# Fitting a minibinder to a death-on-curing toxin

The site on this target mixes exposed hydrophobic side chains with acidic and basic ones, across several helices and loops. A binder has to cover the greasy patches without stranding the neighboring charges away from water or a partner. The target is a type II toxin-antitoxin system death-on-curing family toxin from Companilactobacillus, and the binder is an 84-residue minibinder with three helices.

Target sequence: MTKNIKYLSAKEIAIINLGIVGDRHRIKFPNKLEIVETIPKSDFFGKEMYDTIAKKAGILFIKLINLHCFDDGNKRTALISLDMFLDRNGFIINLSESELAEFAIRIAKTDERNLSYDEIYRYIEKNIIYKTFS

Starting binder: MSEEEEEEEERSEELAERFGEKYGGDKPSIREKMIEIFGKQQDVSKISDDNIDKISEDEKIDNLKKALRLRKDFKELLEELENQ

Here is the predicted structure of the unmutated complex.
């Protein structure tokens, strides 16, 4: 069990989408948004399916891009949600804006059946750093 | 204040009111942060999912980069919501 992870709620993710798209904000599939909220916490017989911060962040990001919970802004919402999730858990993404945008686009352009989830998790793990506080 | 700035501010206030009704964020500091975000998101919302197949890869990337520039604003908003 990973300890003391601060997850995003469906409400927080919806608020992000509202801020990004304004008047175009609509939760198209509330059941899919519920899946996005819960999937990073998923376990199988007491063993977490996503047992590192990078895997939790990765599955959150992949599902926000692909499940299309909202009428609009799903990729943009996924990027902000990824950053917010990592940030509240003490991590900074060490990637440029261009690299992050390209990452989202690569996932969106790949049929989900062909995604290498492990490569996505490794990419995140390789490119996050722990915040330094003073 | 220009007429364009007044229209944008009015629209941002209307969206912030809808935010309060739907998500319960009516504390003055939260409303102020939402108004600021809505003012900035006008650039971010120019490209919708409805027309994304009709735009270039560079435009898609630029649109996503503009959204990322709101990261600090969203962080502040979510922290304030958590504290209410």
């Amino acid at each position: 069990m990973t300890k003391n992870i601060k997850y995003l709620s469906a409400k927080e993710i919806a608020i992000i989408n509202l801020g990004i798209v304004g008047d175009r904000h609509r939760i198209k599939f509330p059941n899919k948004l519920e899946i996005v909220e819960t999937i990073p916490k998923s376990d199988f017989f007491g063993k977490e399916m996503y047992d590192t911060i990078a895997k939790k962040a990765g599955i959150l990001f992949i599902k926000l891009i692909n499940l299309h919970c909202f009428d609009d802004g799903n990729k943009r919402t996924a990027l902000i949600s990824l950053d917010m999730f990592l940030d509240r858990n003490g991590f900074i993404i060490n990637l440029s804006e261009s690299e992050l945008a390209e990452f989202a686009i690569r996932i969106a352009k790949t049929d989900e059946r062909n995604l290498s989830y492990d490569e996505i998790y490794r990419y995140i793990e390789k490119n996050i750093i722990y915040k330094t506080f003073s | 204040m220009s007429e364009e700035e007044e229209e944008e501010e009015e629209r941002s206030e209307e969206l912030a009111e809808r935010f309060g009704e739907k998500y319960g964020g009516d504390k003055p500091s939260i409303r102020e942060k939402m108004i600021e975000i809505f003012g900035k998101q006008q650039d971010v919302s120019k490209i919708s999912d409805d027309n994304i197949d009709k735009i270039s890869e560079d435009e898609k990337i630029d649109n996503l980069k503009k959204a990322l520039r709101l990261r600090k604003d969203f962080k502040e908003l979510l922290e304030e919501l958590e504290n209410q």

All structures and outcomes here come from comparing computer predictions, and none is measured. Every swap is in the binder, and each mutant is built on the running best, initially the starting design.

## Helix 3, the loop and the hydrophobic patch

The first mutant combines R18Q, F74L, L77F and L78K. Binder R18 forms a salt bridge with target D23, and F74 rests against target I16, G19, I20 and I80. L77 grazes target I15, while L78 lies on target E12 and M84. The model's output is greatly impaired binding, with no reliable placement of the binder. Shrinking F74 and putting a charge beside it may spoil a hydrophobic patch, but the swaps cannot be judged separately.

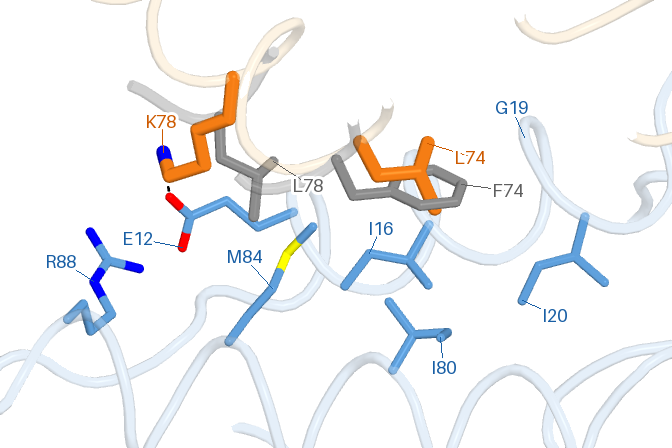
F74L and L78K near target E12, I16, I20, I80 and M84, with old side chains gray, new ones orange and target residues blue. In every panel, a dashed line is a polar contact in that particular model; the text counts only contacts that most of the models share.

I61K replaces a helix 3 isoleucine that only brushes target A101, E102 and I105. Predicted binding under this swap is preserved. The lysine lies against target S98 and pairs with E102, while binder S45 gains target V21 and binder S48 loses target R24. The new salt bridge may only repay the cost of taking its charges out of water. The swap is not kept.

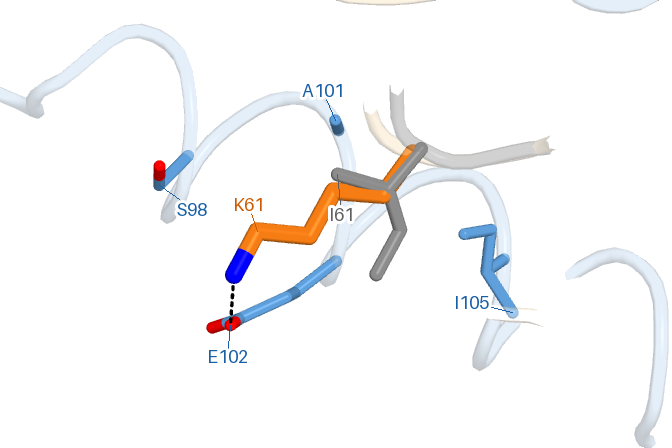
I61K beside target S98, A101, E102 and I105.

D50E lengthens an acidic loop residue that has no lasting contact with the target. Predicted affinity is retained from the running best. The glutamate finds no partner either, which probably explains the tie, and D50 stays.

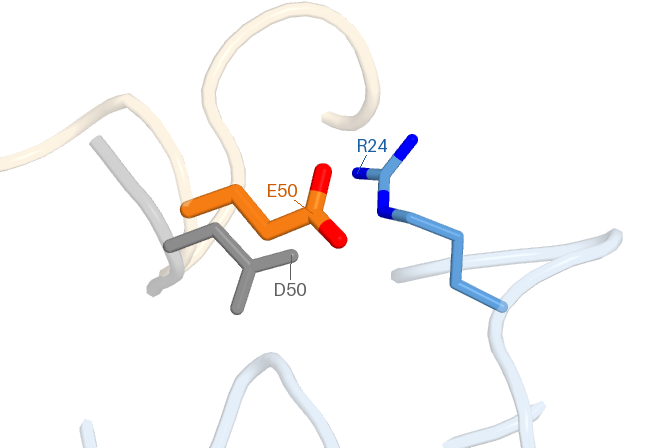
D50E with target R24.

The next mutant carries L15F, F38Q, D49N and L78Q. Binder L15 covers target G22 and D23, F38 covers target L18 and G19, and L78 meets target E12 and M84. D49 makes backbone hydrogen bonds with target D72 and G73. With these swaps in place, modelled binding is far weaker than for the running best. The binder sits differently, with N49 at target D87 and F133 and the other new residues out of steady contact. Replacing hydrophobic side chains with glutamine plausibly undermines the original arrangement, though no single swap can be blamed.

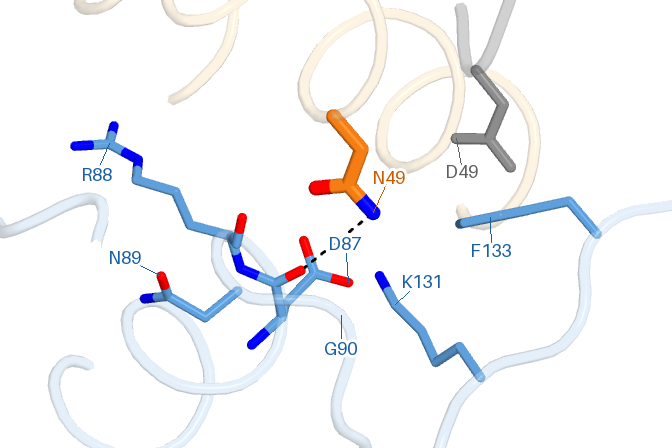
D49N near target D87, R88, K131 and F133, with the old binder laid onto the new pose.

D50S removes the charge from the unpartnered loop aspartate. Against the running best, it is predicted to be equivalent. Serine also stays clear of the target, although binder I61 picks up target E102. Neither length nor charge seems to matter much here, and the starting design stands.

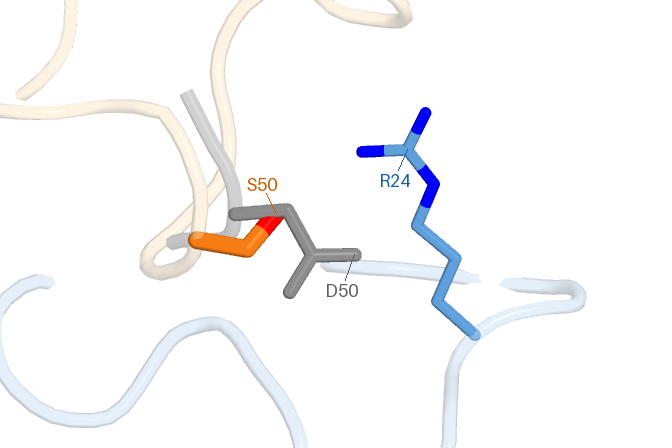
D50S with target R24.

F19Y, Y23N, S48Q and K75R come together. On helix 1, F19 touches target I15 and L18, while Y23 spreads over target K11, A14, I15 and L18 and hydrogen bonds to H25. Binder S48 meets target R24, and binder K75 lies on target M84 and pairs with D87. The model returns impaired binding. N23 loses hold of the target, and Y19 takes over the bond to target H25. Q48 moves to target D72, R75 pairs with target D83 and D87, and binder L15 and R18 release target D23. The new tyrosine may be an incomplete substitute for the old one, though the other swaps could contribute.

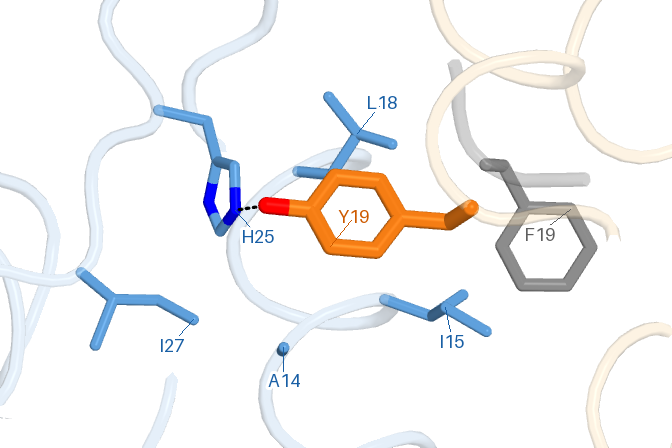
F19Y near target A14, I15, L18 and H25, with the old binder laid onto the new pose.

## Charged and nonpolar contacts along helices 2 and 3

K75E reverses the charge of the binder lysine that touches target M84, pairs with D87 and sits near K131. Computed binding under K75E is preserved. The glutamate still lies on target M84 but now faces the like charge of D87. Elsewhere, binder E79 is no longer close to that aspartate, and binder V44, S45 and I61 gain contacts. The salt bridge appears dispensable, or else these shifts offset its loss. The lysine stays.

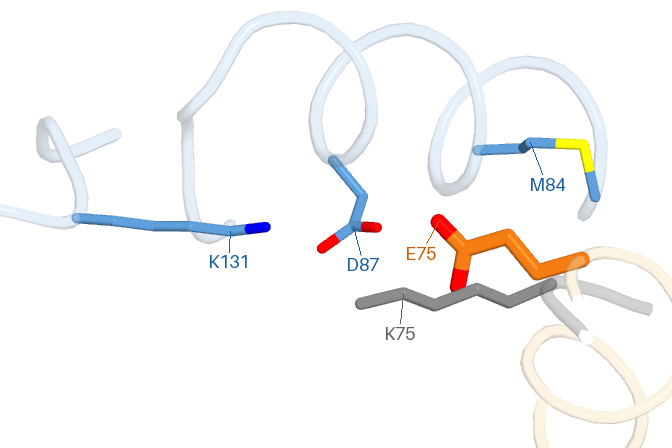
K75E beside target M84, D87 and K131.

L68Q changes a helix 3 leucine nestled against target L79, E97 and L100. Predicted affinity is sharply diminished versus the running best, and the binder has no dependable position on the target. Glutamine is similar in size to leucine, so the likely problem is polarity: its amide would give up water to sit between target leucines whose side chains offer no hydrogen bonds.

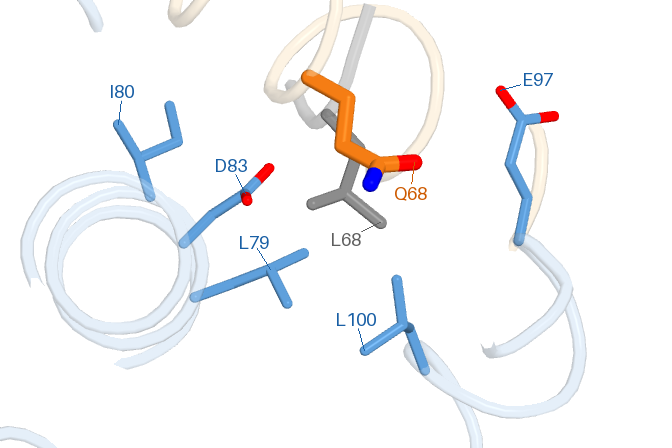
L68Q among target L79, I80, D83, E97 and L100.

Another mutant joins Q41F, I47L, D50Y and A67E. Binder Q41 skims target G19 through G22, I47 makes a backbone hydrogen bond with target R76, D50 is free, and A67 sits against that same arginine. With these in place, binding is expected to be far weaker than for the running best. No trustworthy complex emerges, so the new contacts are unknown. Crowding at binder positions 41 and 67 is one possible cause.

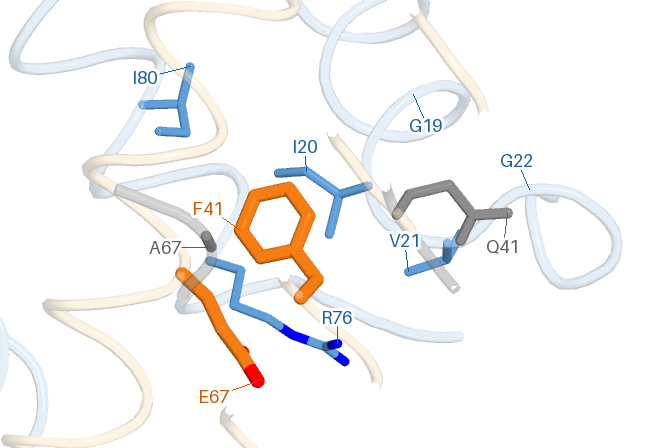
Q41F and A67E near target G19, I20, V21, R76 and I80, with the mutant laid onto the earlier design's pose.

M34F, F38L, K60E and L78F also span helices 2 and 3. Binder M34 has no stable contact, F38 covers target L18 and G19, K60 grazes target I105, and L78 meets target E12 and M84. Against the running best, predicted binding is stronger, and all four swaps are carried forward. F34 takes over target L18 and G19, which L38 now touches only lightly. E60 pairs with target K75 and rests on I105, while F78 spans target E12, I15, I16 and M84. Better charge matching and broader hydrophobic cover could both help, but the credit belongs to the set.

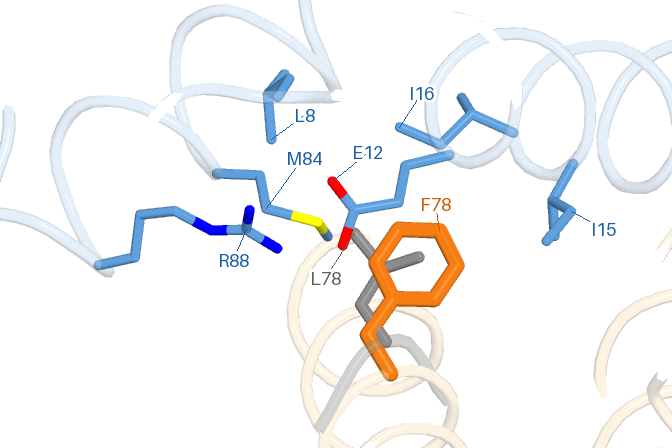
L78F among target E12, I15, I16 and M84.

R71Y replaces a helix 3 arginine that forms a salt bridge with target D83. The model reports essentially unaltered binding. The tyrosine lies across target D83, M84 and D87 and hydrogen bonds to D87, apparently an even trade for the ion pair. R71 stays.

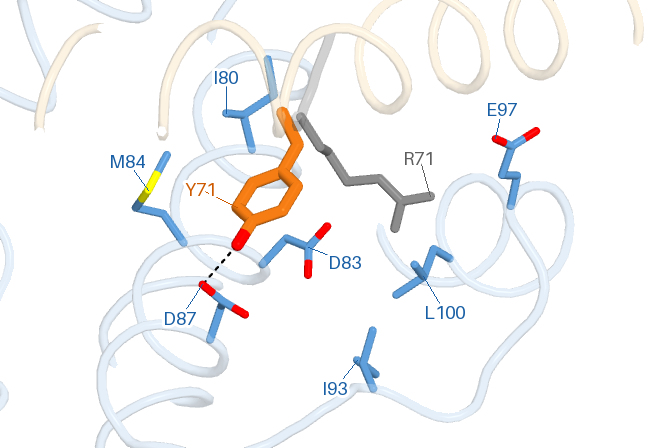
R71Y beside target D83, M84 and D87.

## Helix 1 and the surface around target I20 and R76

Y23K replaces the helix 1 tyrosine that covers target K11, A14, I15 and L18 and bonds to H25. Modelled binding under Y23K is impaired. The lysine makes no lasting contact, and binder L15 slips off target G22. Asparagine also loses contact at this position, which suggests that the surface suits a broad ring with a hydrogen-bonding tip.

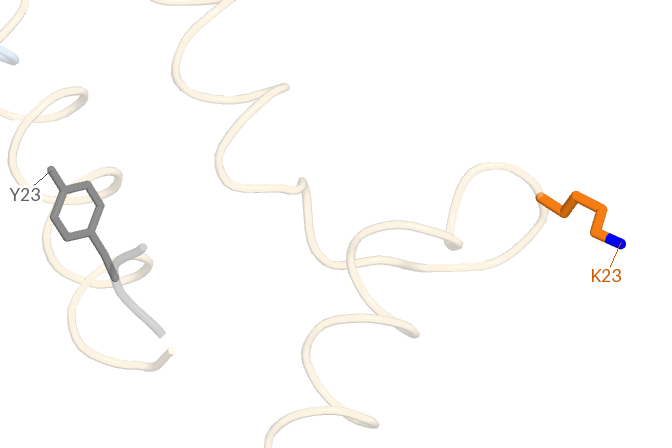
Y23K, with the old binder laid onto the new pose and no target residue near enough to draw.

N63S shortens a helix 3 residue in marginal contact with target R76. Computed affinity is retained from the running best. Serine touches the arginine just as lightly, and binder I61 loses target E102. The position probably contributes little, and N63 stays.

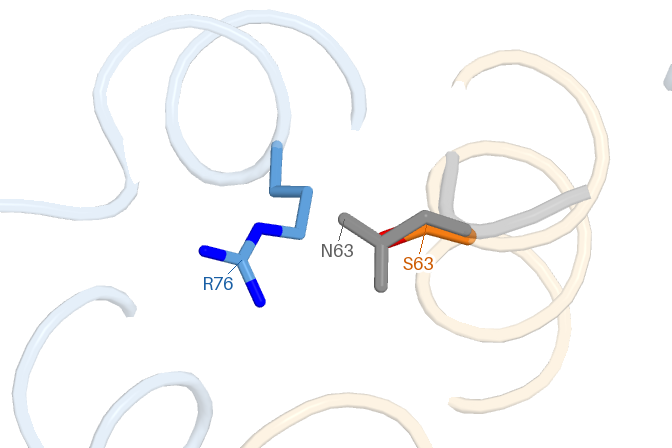
N63S beside target R76.

Q41A trims a helix 2 glutamine that, in the running best, leans on target I20. With Q41A in place, predicted binding is stronger, and this mutant becomes the running best. Alanine itself hardly reaches target G19 and I20. However, binder V44 gains contact with target I20 and a backbone hydrogen bond with R76, and binder S45 settles on target V21. In exchange, binder I37 leaves target G19 and binder D49 loses its bonds to target N74. The smaller side chain seems to let the end of helix 2 seat more closely.

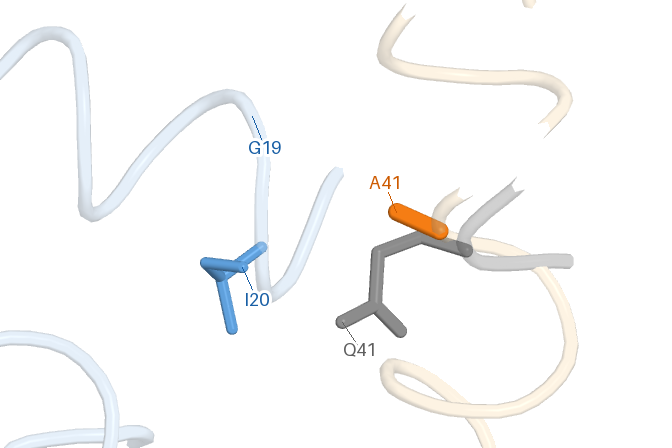
Q41A beside target G19 and I20.

L15A, A41L, E60L and F78L come next. Binder L15 covers target G22 and D23, A41 skims target G19 and I20, E60 engages target K75 and I105, and F78 spans target E12, I15, I16 and M84. Against the running best, the prediction is weaker binding. A15 keeps only target G22, L41 meets target I20 while binder V44 loses it, and L60 gives up the salt bridge. L78 reaches the same residues as the phenylalanine. Renewed bulk at position 41 would fit the Q41A result, but it is not isolated here.

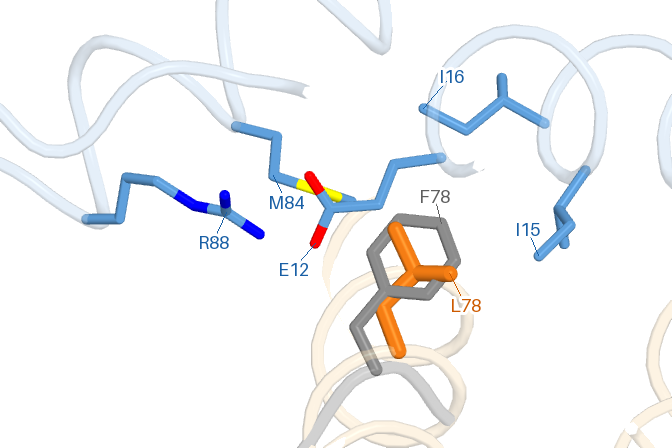
F78L among target E12, I15, I16 and M84.

## The faces toward target K75, R76 and D23

E60Y changes only the binder glutamate that pairs with target K75 and rests on I105. The model's output is about the same binding. Tyrosine lies against both target residues and hydrogen bonds to the lysine, while binder I61 loses target A101 and E102. A neutral polar partner with more surface can apparently stand in for the charge. E60 stays.

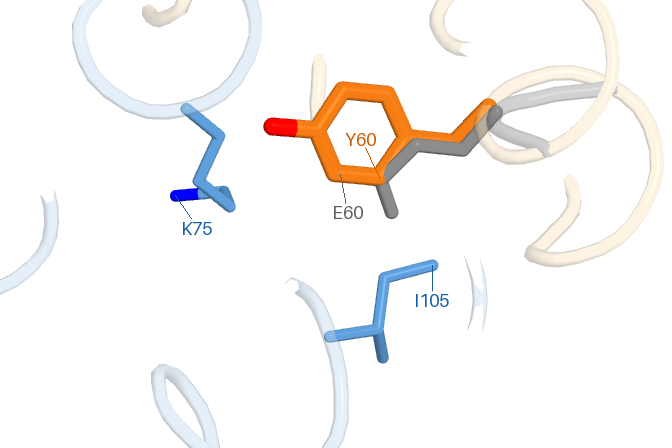
E60Y beside target K75 and I105.

R11A, L15Y, K65R and L81V are made together. Binder R11 forms a salt bridge with target D23, L15 covers target G22 and D23, K65 meets target E97 and bonds to S98, and L81 brushes target I15. Predicted binding under these swaps is severely impaired. A11 and V81 make no steady contact, R65 keeps the lysine's partners, and Y15 adds target L18 and a bond to the D23 backbone. Binder R18 loses its bond to the backbone of target H25. The missing salt bridge may matter, but the contacts do not clearly explain so large a drop.

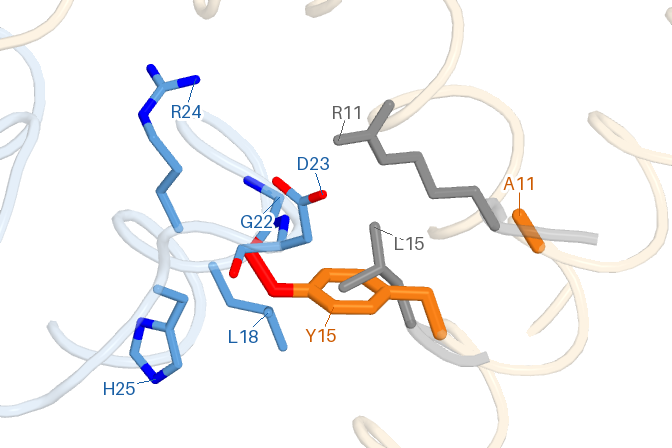
L15Y and R11A near target L18, G22, D23 and H25.

A67F places a ring where a helix 3 alanine sits against target R76. Expected affinity is diminished versus the running best. The phenylalanine reaches target I20 as well as R76, but binder V44 loses both, and binder S45 leaves target V21. These are the contacts gained with Q41A, so the ring probably wedges the end of helix 2 away.

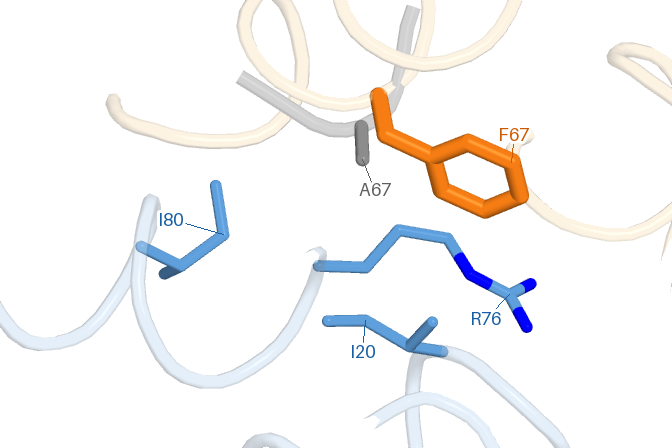
A67F beside target I20, R76 and I80.

R11F, I47Q, S48D and L64M form another mutant. Binder R11 pairs with target D23, I47 makes backbone hydrogen bonds with target R24 and R76, and S48 touches target R24. Binder L64 fits among target K75, R76, L79, A101 and I105. With these swaps in place, computed binding is far weaker than for the running best. F11 touches target D23 without an ion pair, and Q47 loses the backbone bonds. D48 pairs with target R76 but lies near the acidic D72, while M64 keeps the leucine's neighbors. Binder V44 and S45 again lose target I20 and V21. A disturbed loop and the lost arginine are both plausible causes.

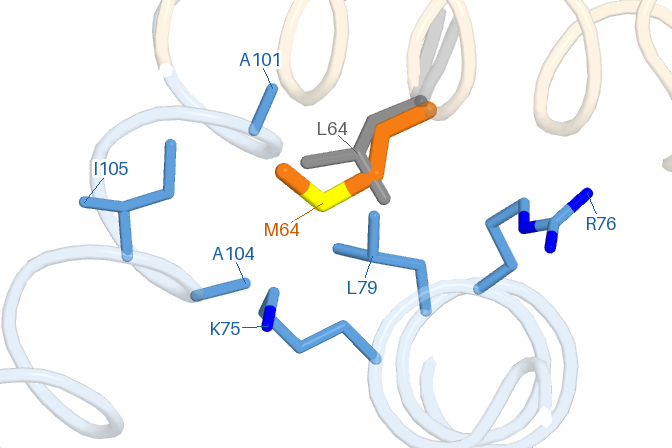
L64M among target K75, R76, L79, A101 and I105.

## The whole interface

The best design carries M34F, F38L, Q41A, K60E and L78F. It is predicted to bind far better than the start, with a confidently modelled interface.

Final binder: MSEEEEEEEERSEELAERFGEKYGGDKPSIREKFIEILGKAQDVSKISDDNIDKISEDEEIDNLKKALRLRKDFKELFEELENQ

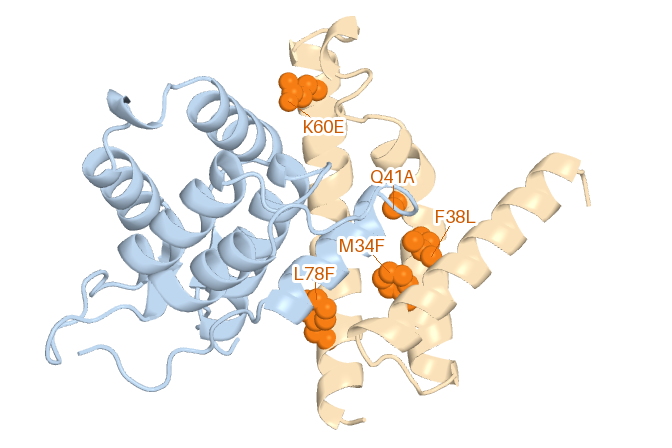
The whole final complex, with the target pale blue, the binder pale orange and side chains that differ from the start as orange spheres.

The predictions favor a hydrophobic stripe along binder helix 3, with L64 and L68 around target L79, and F74 and F78 around target I16. Binder Y23 and F34 extend the cover over target I15, L18 and G19. Single swaps support leucine at 68 and tyrosine at 23 most directly, while the case for the others rests on contacts and combined mutants.

They also favor alanine at binder positions 41 and 67, which appears to leave room for V44, S45 and the following loop to meet target I20, V21, R24 and R76. Among the polar contacts, glutamate or tyrosine at binder position 60 suits target K75. Binder R11 opposite target D23 looks worth keeping, although it is only ever changed alongside other residues. Binder positions 50, 61, 63, 71 and 75 tolerate the single swaps tried, with no predicted gain.

The predictions argue against a polar side chain at binder position 68, loss of the tyrosine at 23, and bulk at 41 or 67. On this target, a larger side chain can gain a contact of its own while costing its neighbors theirs, so the favored binder covers the hydrophobic patches and stays small near target I20.